Reshaping a two-helix minibinder against a Dadabacteria response regulator

The target is a response regulator from Dadabacteria bacterium, possibly a single domain of the protein.

Target sequence: MRTSRKTICVVADDVFFSSKIENTAKDLDIGVIKVKNREELPDKIEGKTIDLVIIDLASRKIDAEKVFTKLKNSKKHGKVFCIGYLPHVERELADKFKEKGVDLVIPRSKFSREMSAIIKENLKQQ

Starting binder: MSKLEEEIIEEIKEEKRQRAFKRFIKVANRIERIVEKEIKRKVRKKLPPGSKEAKELEEKLFQRFILKLQKIANKIFEKQDKKIDKLV

Co-folded model of the target and the binder:
């Protein structure tokens, strides 16, 4: 017996890493909505149930702070669990997003090594 | 019929892109594991295993490798996109 399919929203512009996330989610039978910029976020998630949000916090092309703020102000999606990832050396940036309320902030290298487990753990607790 | 034809062509392009990315990601994951093991082996020759200093150096070196792999991978994916776009 299978539960209803979960859906994650991935906010990232890097093709390699976002494809790695998408491939991992597909192997777990998890749906993926990819968002490459702030402007397309509303249209892509409107009317949809999102079980987890994953944001590249150090993207040079996507303003992660504005995306996170827009998401948190959303009536429907403001309480969705949010994982942010960034390079290990960006300690000040990591602290900034933890203070803003990102639920889990992890190094990109850790996320890469443990991607399946991290996704499963944080979807299961919802 | 041009709209339907365009939709079908874009579906074919996306399927080819996904197959190429999946194969590359499997290879990249294998290389990541090999490189991680080599980094640990080399660091352990110079620093006590499990020390804070060893863990920090291992992470720094692995992060540098991942960034280089990402840059290379993105160039490969860009070239594949251009080849797939030329199929029409």
């Amino acid at each position: 017996m299978r539960t209803s399919r979960k859906t994650i929203c991935v906010v990232a512009d890097d093709v390699f890493f976002s494809s790695k996330i998408e491939n991992t989610a597909k192997d777990l039978d998890i749906g993926v909505i990819k968002v490459k910029n702030r402007e397309e976020l509303p249209d892509k998630i409107e009317g949809k149930t999102i079980d987890l949000v994953i944001i590249d916090l150090a993207s040079r092309k996507i303003d992660a702070e504005k995306v996170f703020t827009k998401l948190k102000n959303s009536k429907k999606h403001g309480k969705v669990f949010c994982i942010g990832y960034l390079p290990h050396v960006e300690r000040e940036l990591a602290d900034k997003f933890k203070e803003k309320g990102v639920d889990l902030v992890i190094p990109r290298s850790k996320f890469s090594r443990e991607m399946s487990a991290i996704i499963k753990e944080n979807l299961k607790q919802q | 019929m041009s709209k339907l034809e365009e939709e079908i062509i874009e579906e074919i392009k996306e399927e080819k892109r996904q197959r190429a990315f999946k194969r590359f990601i499997k290879v990249a994951n294998r290389i990541e594991r090999i490189v991680e093991k080599e980094i640990k082996r080399k660091v352990r020759k110079k620093l006590p295993p499990g020390s804070k200093e060893a863990k920090e150096l291992e992470e720094k070196l692995f992060q540098r490798f991942i960034l280089k792999l990402q840059k290379i991978a993105n160039k490969i994916f860009e070239k594949q996109d251009k080849k797939i776009d030329k199929l029409v």

The 88-residue binder lays two helices across a largely helical face of the target. Its F24, I25, A28, L69, A73 and F77 surround target F16, while its F21 rests on target V15. Around this hydrophobic patch, binder E32, E36, E56 and E59 pair with target K20, R91 and R113. All structures and binding effects here come from computation, and none has been measured. Each variant is built on, and compared with, the best design so far, called the parent sequence.

1. E32Y replaces a first-helix glutamate that forms a salt bridge with target K20 and a hydrogen bond with S112. The swap is predicted to diminish binding and is dropped. No reliable pose emerges, but a bulky, neutral ring is probably a poor substitute for a carboxylate beside a lysine.

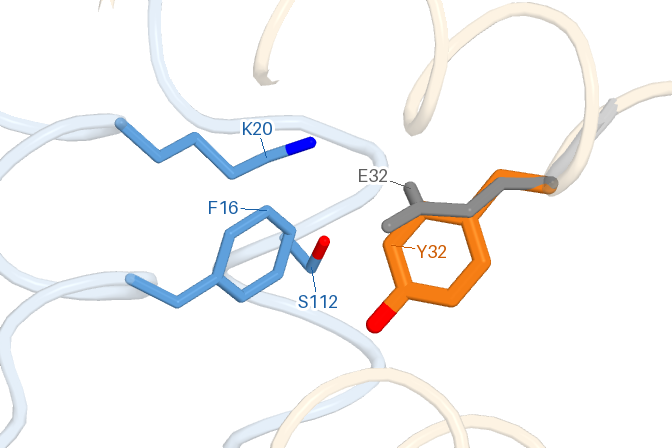
E32Y, overlaid on the parent's pose near target F16, K20 and S112, with the old side chain gray, the new one orange and target residues blue. Only one of the repeated predictions is pictured each time, with dashes for its possible hydrogen bonds; the text counts only contacts that most of the models share.

2. F21L shrinks the first-helix residue resting on target V15. Computed binding goes up, and this becomes the parent sequence. The leucine only grazes target V15, S19 and N23. Elsewhere, binder I66 gains target F17 and binder N74 loses its hydrogen bonds, so the smaller residue may let the helices settle differently.

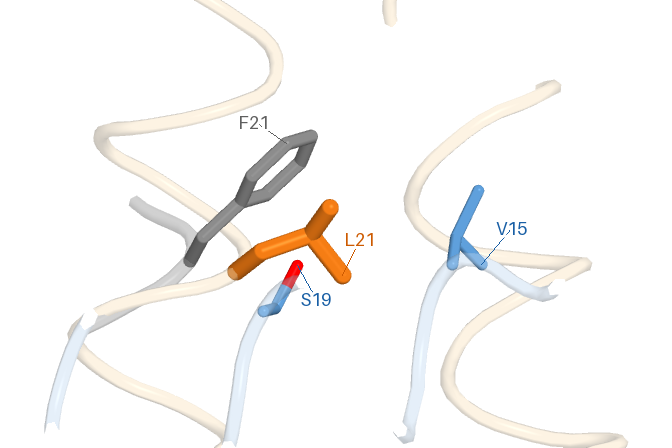
F21L beside target V15 and S19.

3. L69V shortens a second-helix side chain that packs against target F16. This is predicted to destabilize the complex severely, leaving no trustworthy pose, and leucine stays. Valine has less reach and favors helices less, so it may leave the pocket around F16 poorly formed.

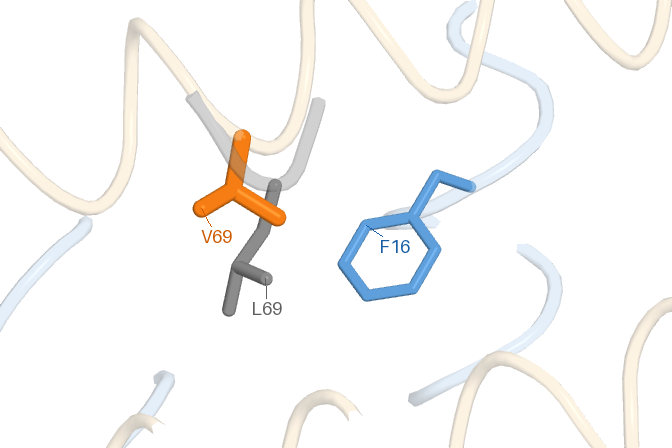
L69V beside target F16.

4. L67A and K79A trim two second-helix residues with no lasting target contact. The variant comes out ahead in the prediction, and both swaps are kept. Neither alanine reaches the target, so contacts do not explain the gain, though alanine may steady the helix.

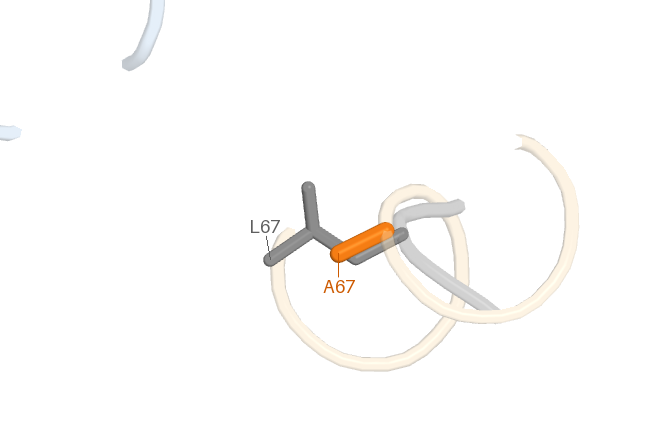
L67A, with no target residue close enough to draw.

5. L21Y and F24S alter first-helix residues packed on target V15 and F16, respectively. Together they are predicted to impair binding and are discarded. The tyrosine still meets V15, but the serine loses F16. Uncovering that ring could be costly, as could restoring bulk at binder position 21.

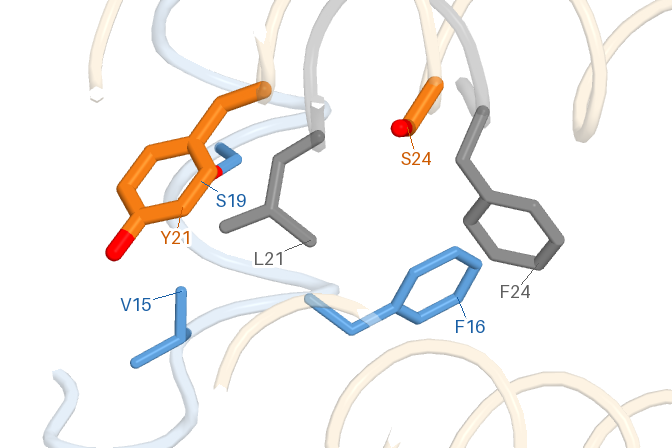
L21Y and F24S near target V15, F16 and S19.

6. K16Q removes a charge from a first-helix position that has no regular partner on the target. Computed binding hardly moves, and the parent sequence stands. The glutamine also stays clear of the target, which probably explains the indifference.

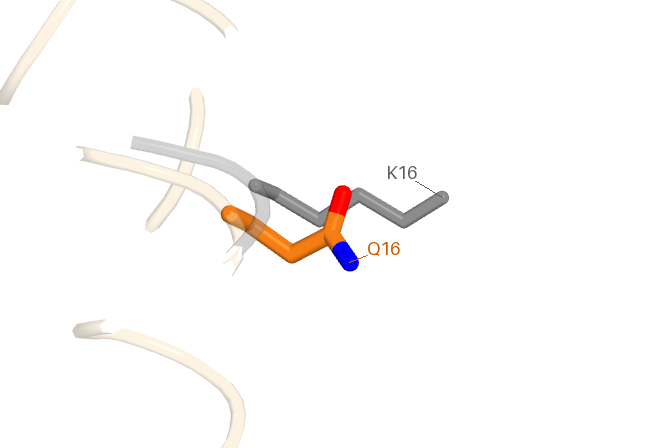
K16Q, with no target residue within drawing range.

7. E56D shortens a second-helix glutamate that hydrogen-bonds to target H88 and pairs with R91. The prediction is essentially level, so the swap is not adopted. Aspartate gives up the H88 bond but holds the salt bridge, suggesting that the shorter acid suffices.

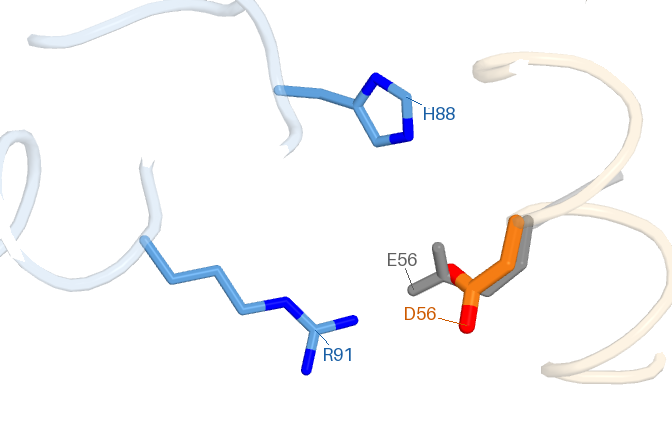
E56D beside target H88 and R91.

8. Q63D puts an acid in place of a second-helix glutamine that only brushes target P87, H88, R108 and S109. It is predicted to boost binding and joins the parent sequence. The aspartate packs on H88 and forms a salt bridge with R108, which also gains contacts from binder I66 and Q70. Giving this arginine a counter-charge is the likely benefit.

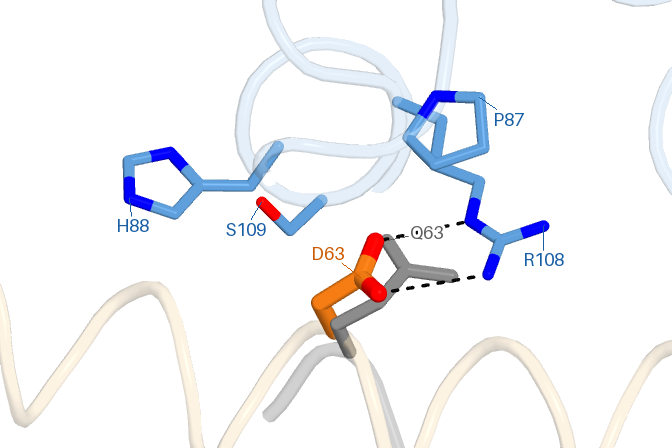
Q63D among target P87, H88, R108 and S109.

9. E36N removes a first-helix salt bridge to target R113, and F77A removes a second-helix ring from target V15. The pair is predicted to stabilize the complex and is carried forward. Both new residues make only glancing contact, while binder E14 picks up salt bridges to target K34 and K36. A small shift in seating may be responsible, but neither swap can be credited alone.

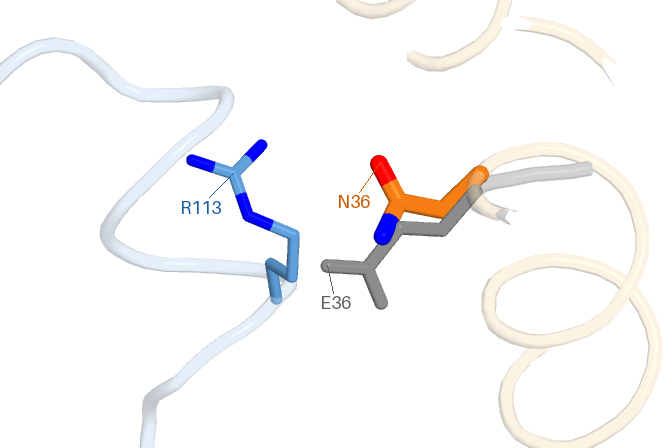
E36N beside target R113.

10. E32S and L69Y change the binder's partner for target K20 and S112 and one of its contacts with F16. Computed binding goes down sharply, and both are rejected. The serine loses its partners, while the tyrosine still lies against F16. The missing charge, a crowded pocket or both could be at fault, in keeping with the earlier single swaps at these positions.

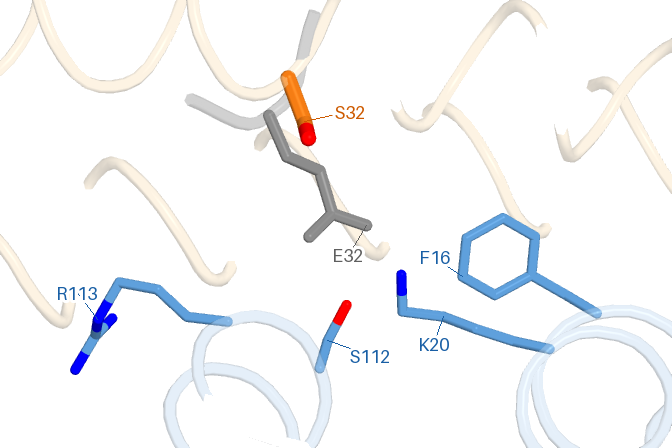
E32S near target F16, K20, S112 and R113.

11. R17T and K22P remove two first-helix positive charges that sit near target K36 and K26, respectively. The variant comes out behind in the prediction and is set aside. The threonine makes no stable contact, the proline just brushes target N23, and binder E14 loses both salt bridges. Proline within a helix probably distorts it, outweighing any relief from repulsion.

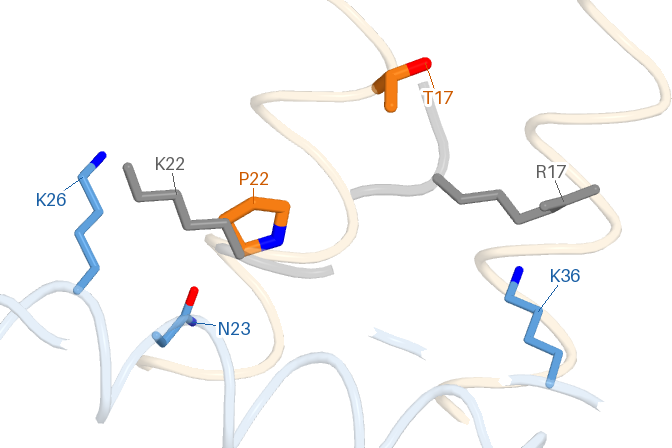
K22P and R17T near target N23, K26 and K36.

12. I66V takes a methyl group from a second-helix residue packed against target F17, R108 and S112. Predicted binding is about the same, and isoleucine remains for now. Valine loses S112 but retains F17 and R108, which appears to be enough.

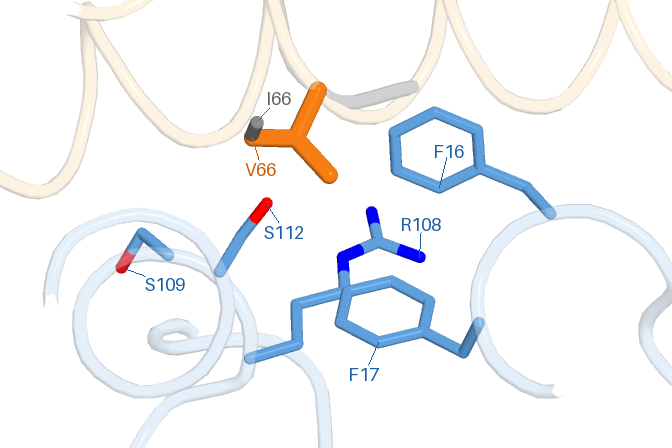
I66V among target F16, F17, R108, S109 and S112.

13. R17K, L21V and N74A change binder residues that, respectively, lie near target K36, pack on V15 and S19, and skim V15. The prediction shows no real difference, and none is retained. The valine still covers V15, the alanine skims it, and the lysine has no steady partner. Binder E14 loses target K34, hinting that this salt bridge is dispensable.

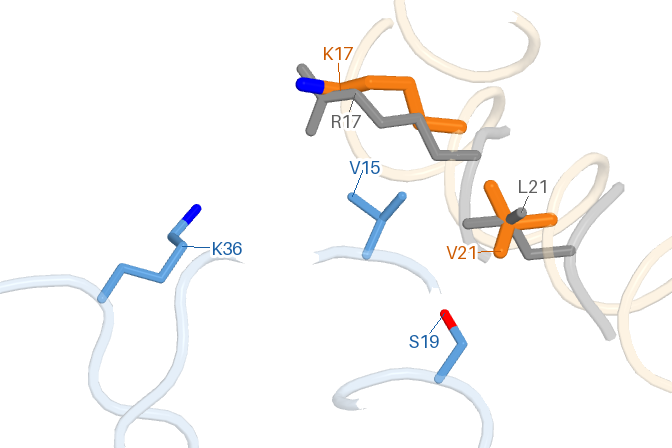
L21V and R17K near target V15, S19 and K36.

14. K86A replaces a lysine near the end of the second helix that makes no sustained target contact. Computed binding holds steady, as does the parent sequence. The alanine likewise has no partner, so this position seems to matter little.

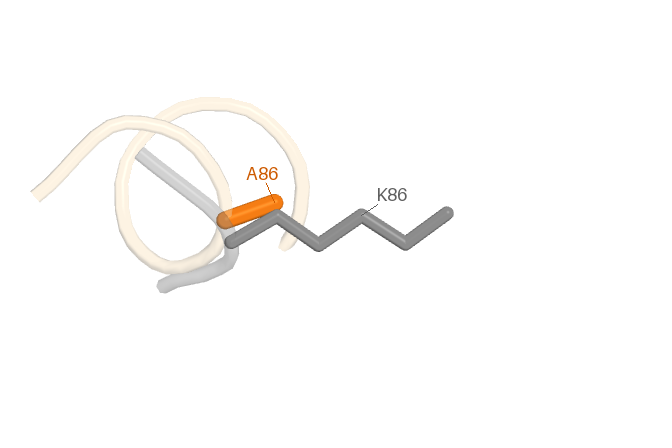
K86A, with no target residue near enough to show.

15. L21Y enlarges the binder residue on target V15 and S19, while F62L shrinks the second-helix residue on S109 and R113. The combination is predicted to impair binding greatly and is abandoned. The tyrosine keeps both contacts, and the leucine keeps only S109. Both variants carrying Y21 fare poorly, casting suspicion on a ring there, although neither isolates it.

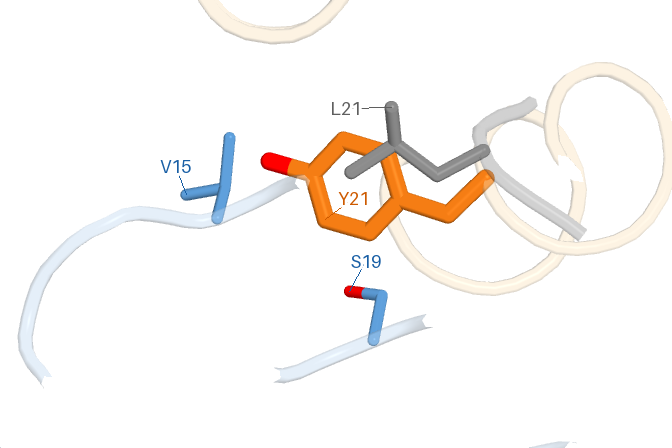
L21Y beside target V15 and S19.

16. Q18R replaces a first-helix glutamine hydrogen-bonded to target S19. The complex is predicted to be about as stable as before, and the swap is left out. The arginine finds no lasting partner, so the lost bond probably contributes little.

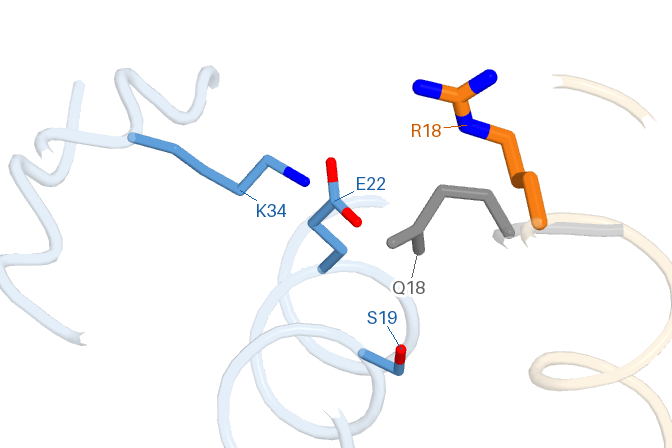
Q18R near target S19, E22 and K34.

17. I25V, F62M and I66V alter three packing residues. Binder I25 touches target F16, S19, K20 and N23, F62 touches S109 and R113, and I66 touches F17, R108 and S112. Computed binding goes up, and all three enter the parent sequence. V25 loses N23, M62 only grazes its partners, and V66 trades S112 for S109. Binder A28, E32 and E59 gain packing on target F16, S112 and P107, respectively, suggesting a closer approach. I66V alone makes no predicted difference, so the gain probably needs at least one of the others.

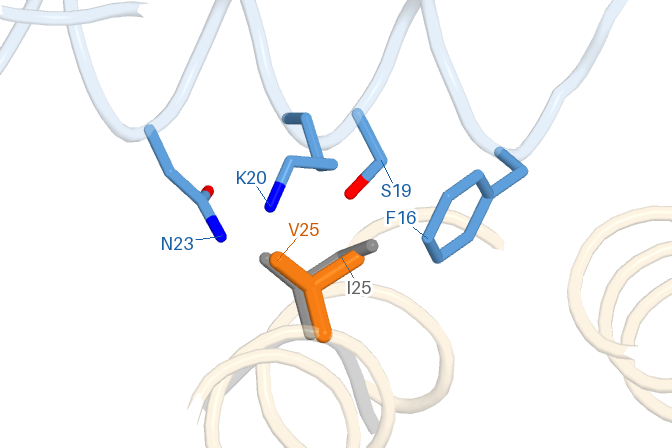
I25V among target F16, S19, K20 and N23.

18. N74A, now on its own, trims a second-helix residue in faint contact with target V15. The variant ties in the prediction and is not taken up. Alanine makes the same faint contact, so the amide appears unnecessary in this pose.

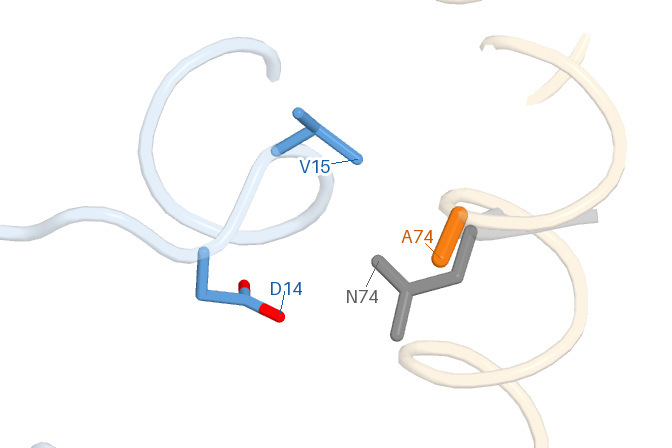
N74A near target D14 and V15.

19. E56D returns on the current parent sequence, where the glutamate packs against and hydrogen-bonds to target H88 and pairs with R91. Computed binding is again practically unchanged, and glutamate stays. Aspartate preserves both the hydrogen bond and the salt bridge, supporting the idea that either acid serves.

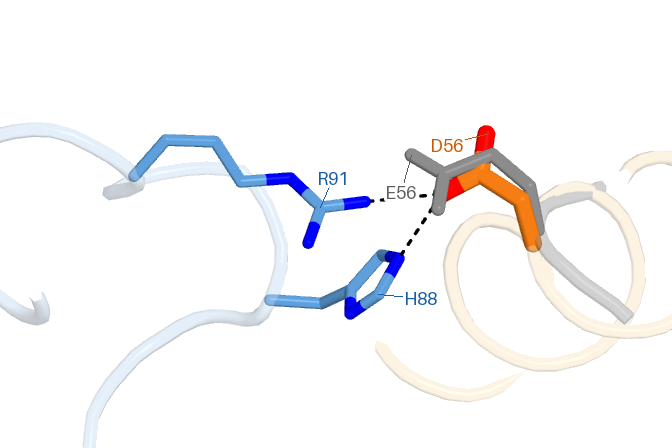
E56D next to target H88 and R91.

The best design overall is variant 17, which carries F21L, I25V, E36N, F62M, Q63D, I66V, L67A, F77A and K79A. It comes out far ahead of the start in the prediction, with a confidently modelled interface.

Final binder: MSKLEEEIIEEIKEEKRQRALKRFVKVANRIERIVNKEIKRKVRKKLPPGSKEAKELEEKLMDRFVAKLQKIANKIAEAQDKKIDKLV

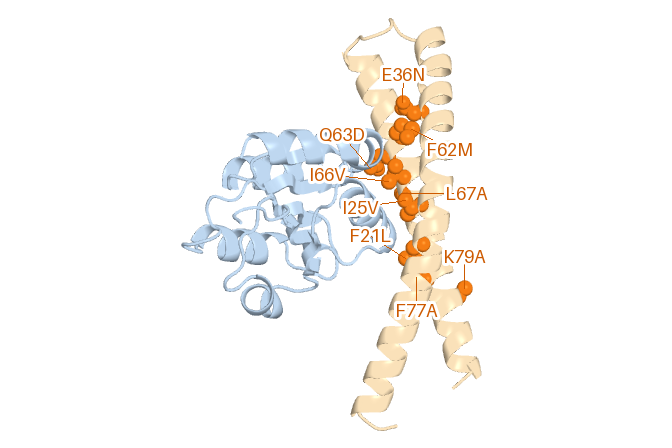
The final complex, with the target pale blue, the binder pale orange and side chains that differ from the start as orange spheres.

The predictions favor a hydrophobic pocket around target F16, built from binder F24, V25, A28, L69 and A73, with leucine the best residue tried at 69. Beside it, they favor modest aliphatic side chains: leucine or valine at binder 21 against target V15, and valine or isoleucine at 66 against F17 and R108. Methionine at 62 and alanine at 77 fit, though each arrives with other swaps.

Around the pocket, the modelled interface calls for acids facing the target's basic residues: binder E32 for K20, D63 for R108, E59 for R113, and either acid at 56 for R91. Binder N29 and Q70 add hydrogen bonds to target K20 and to D14 and R108, respectively. Not every salt bridge is needed, as those from binder positions 14 and 36 appear expendable.

The predictions argue most directly against valine at binder 69 and replacing the acid at 32 with a neutral ring, and they prefer leucine to phenylalanine at 21. On the weaker evidence of combined swaps, they also discourage tyrosine at 21 or 69, serine at 24 or 32, leucine at 62 and proline within the first helix.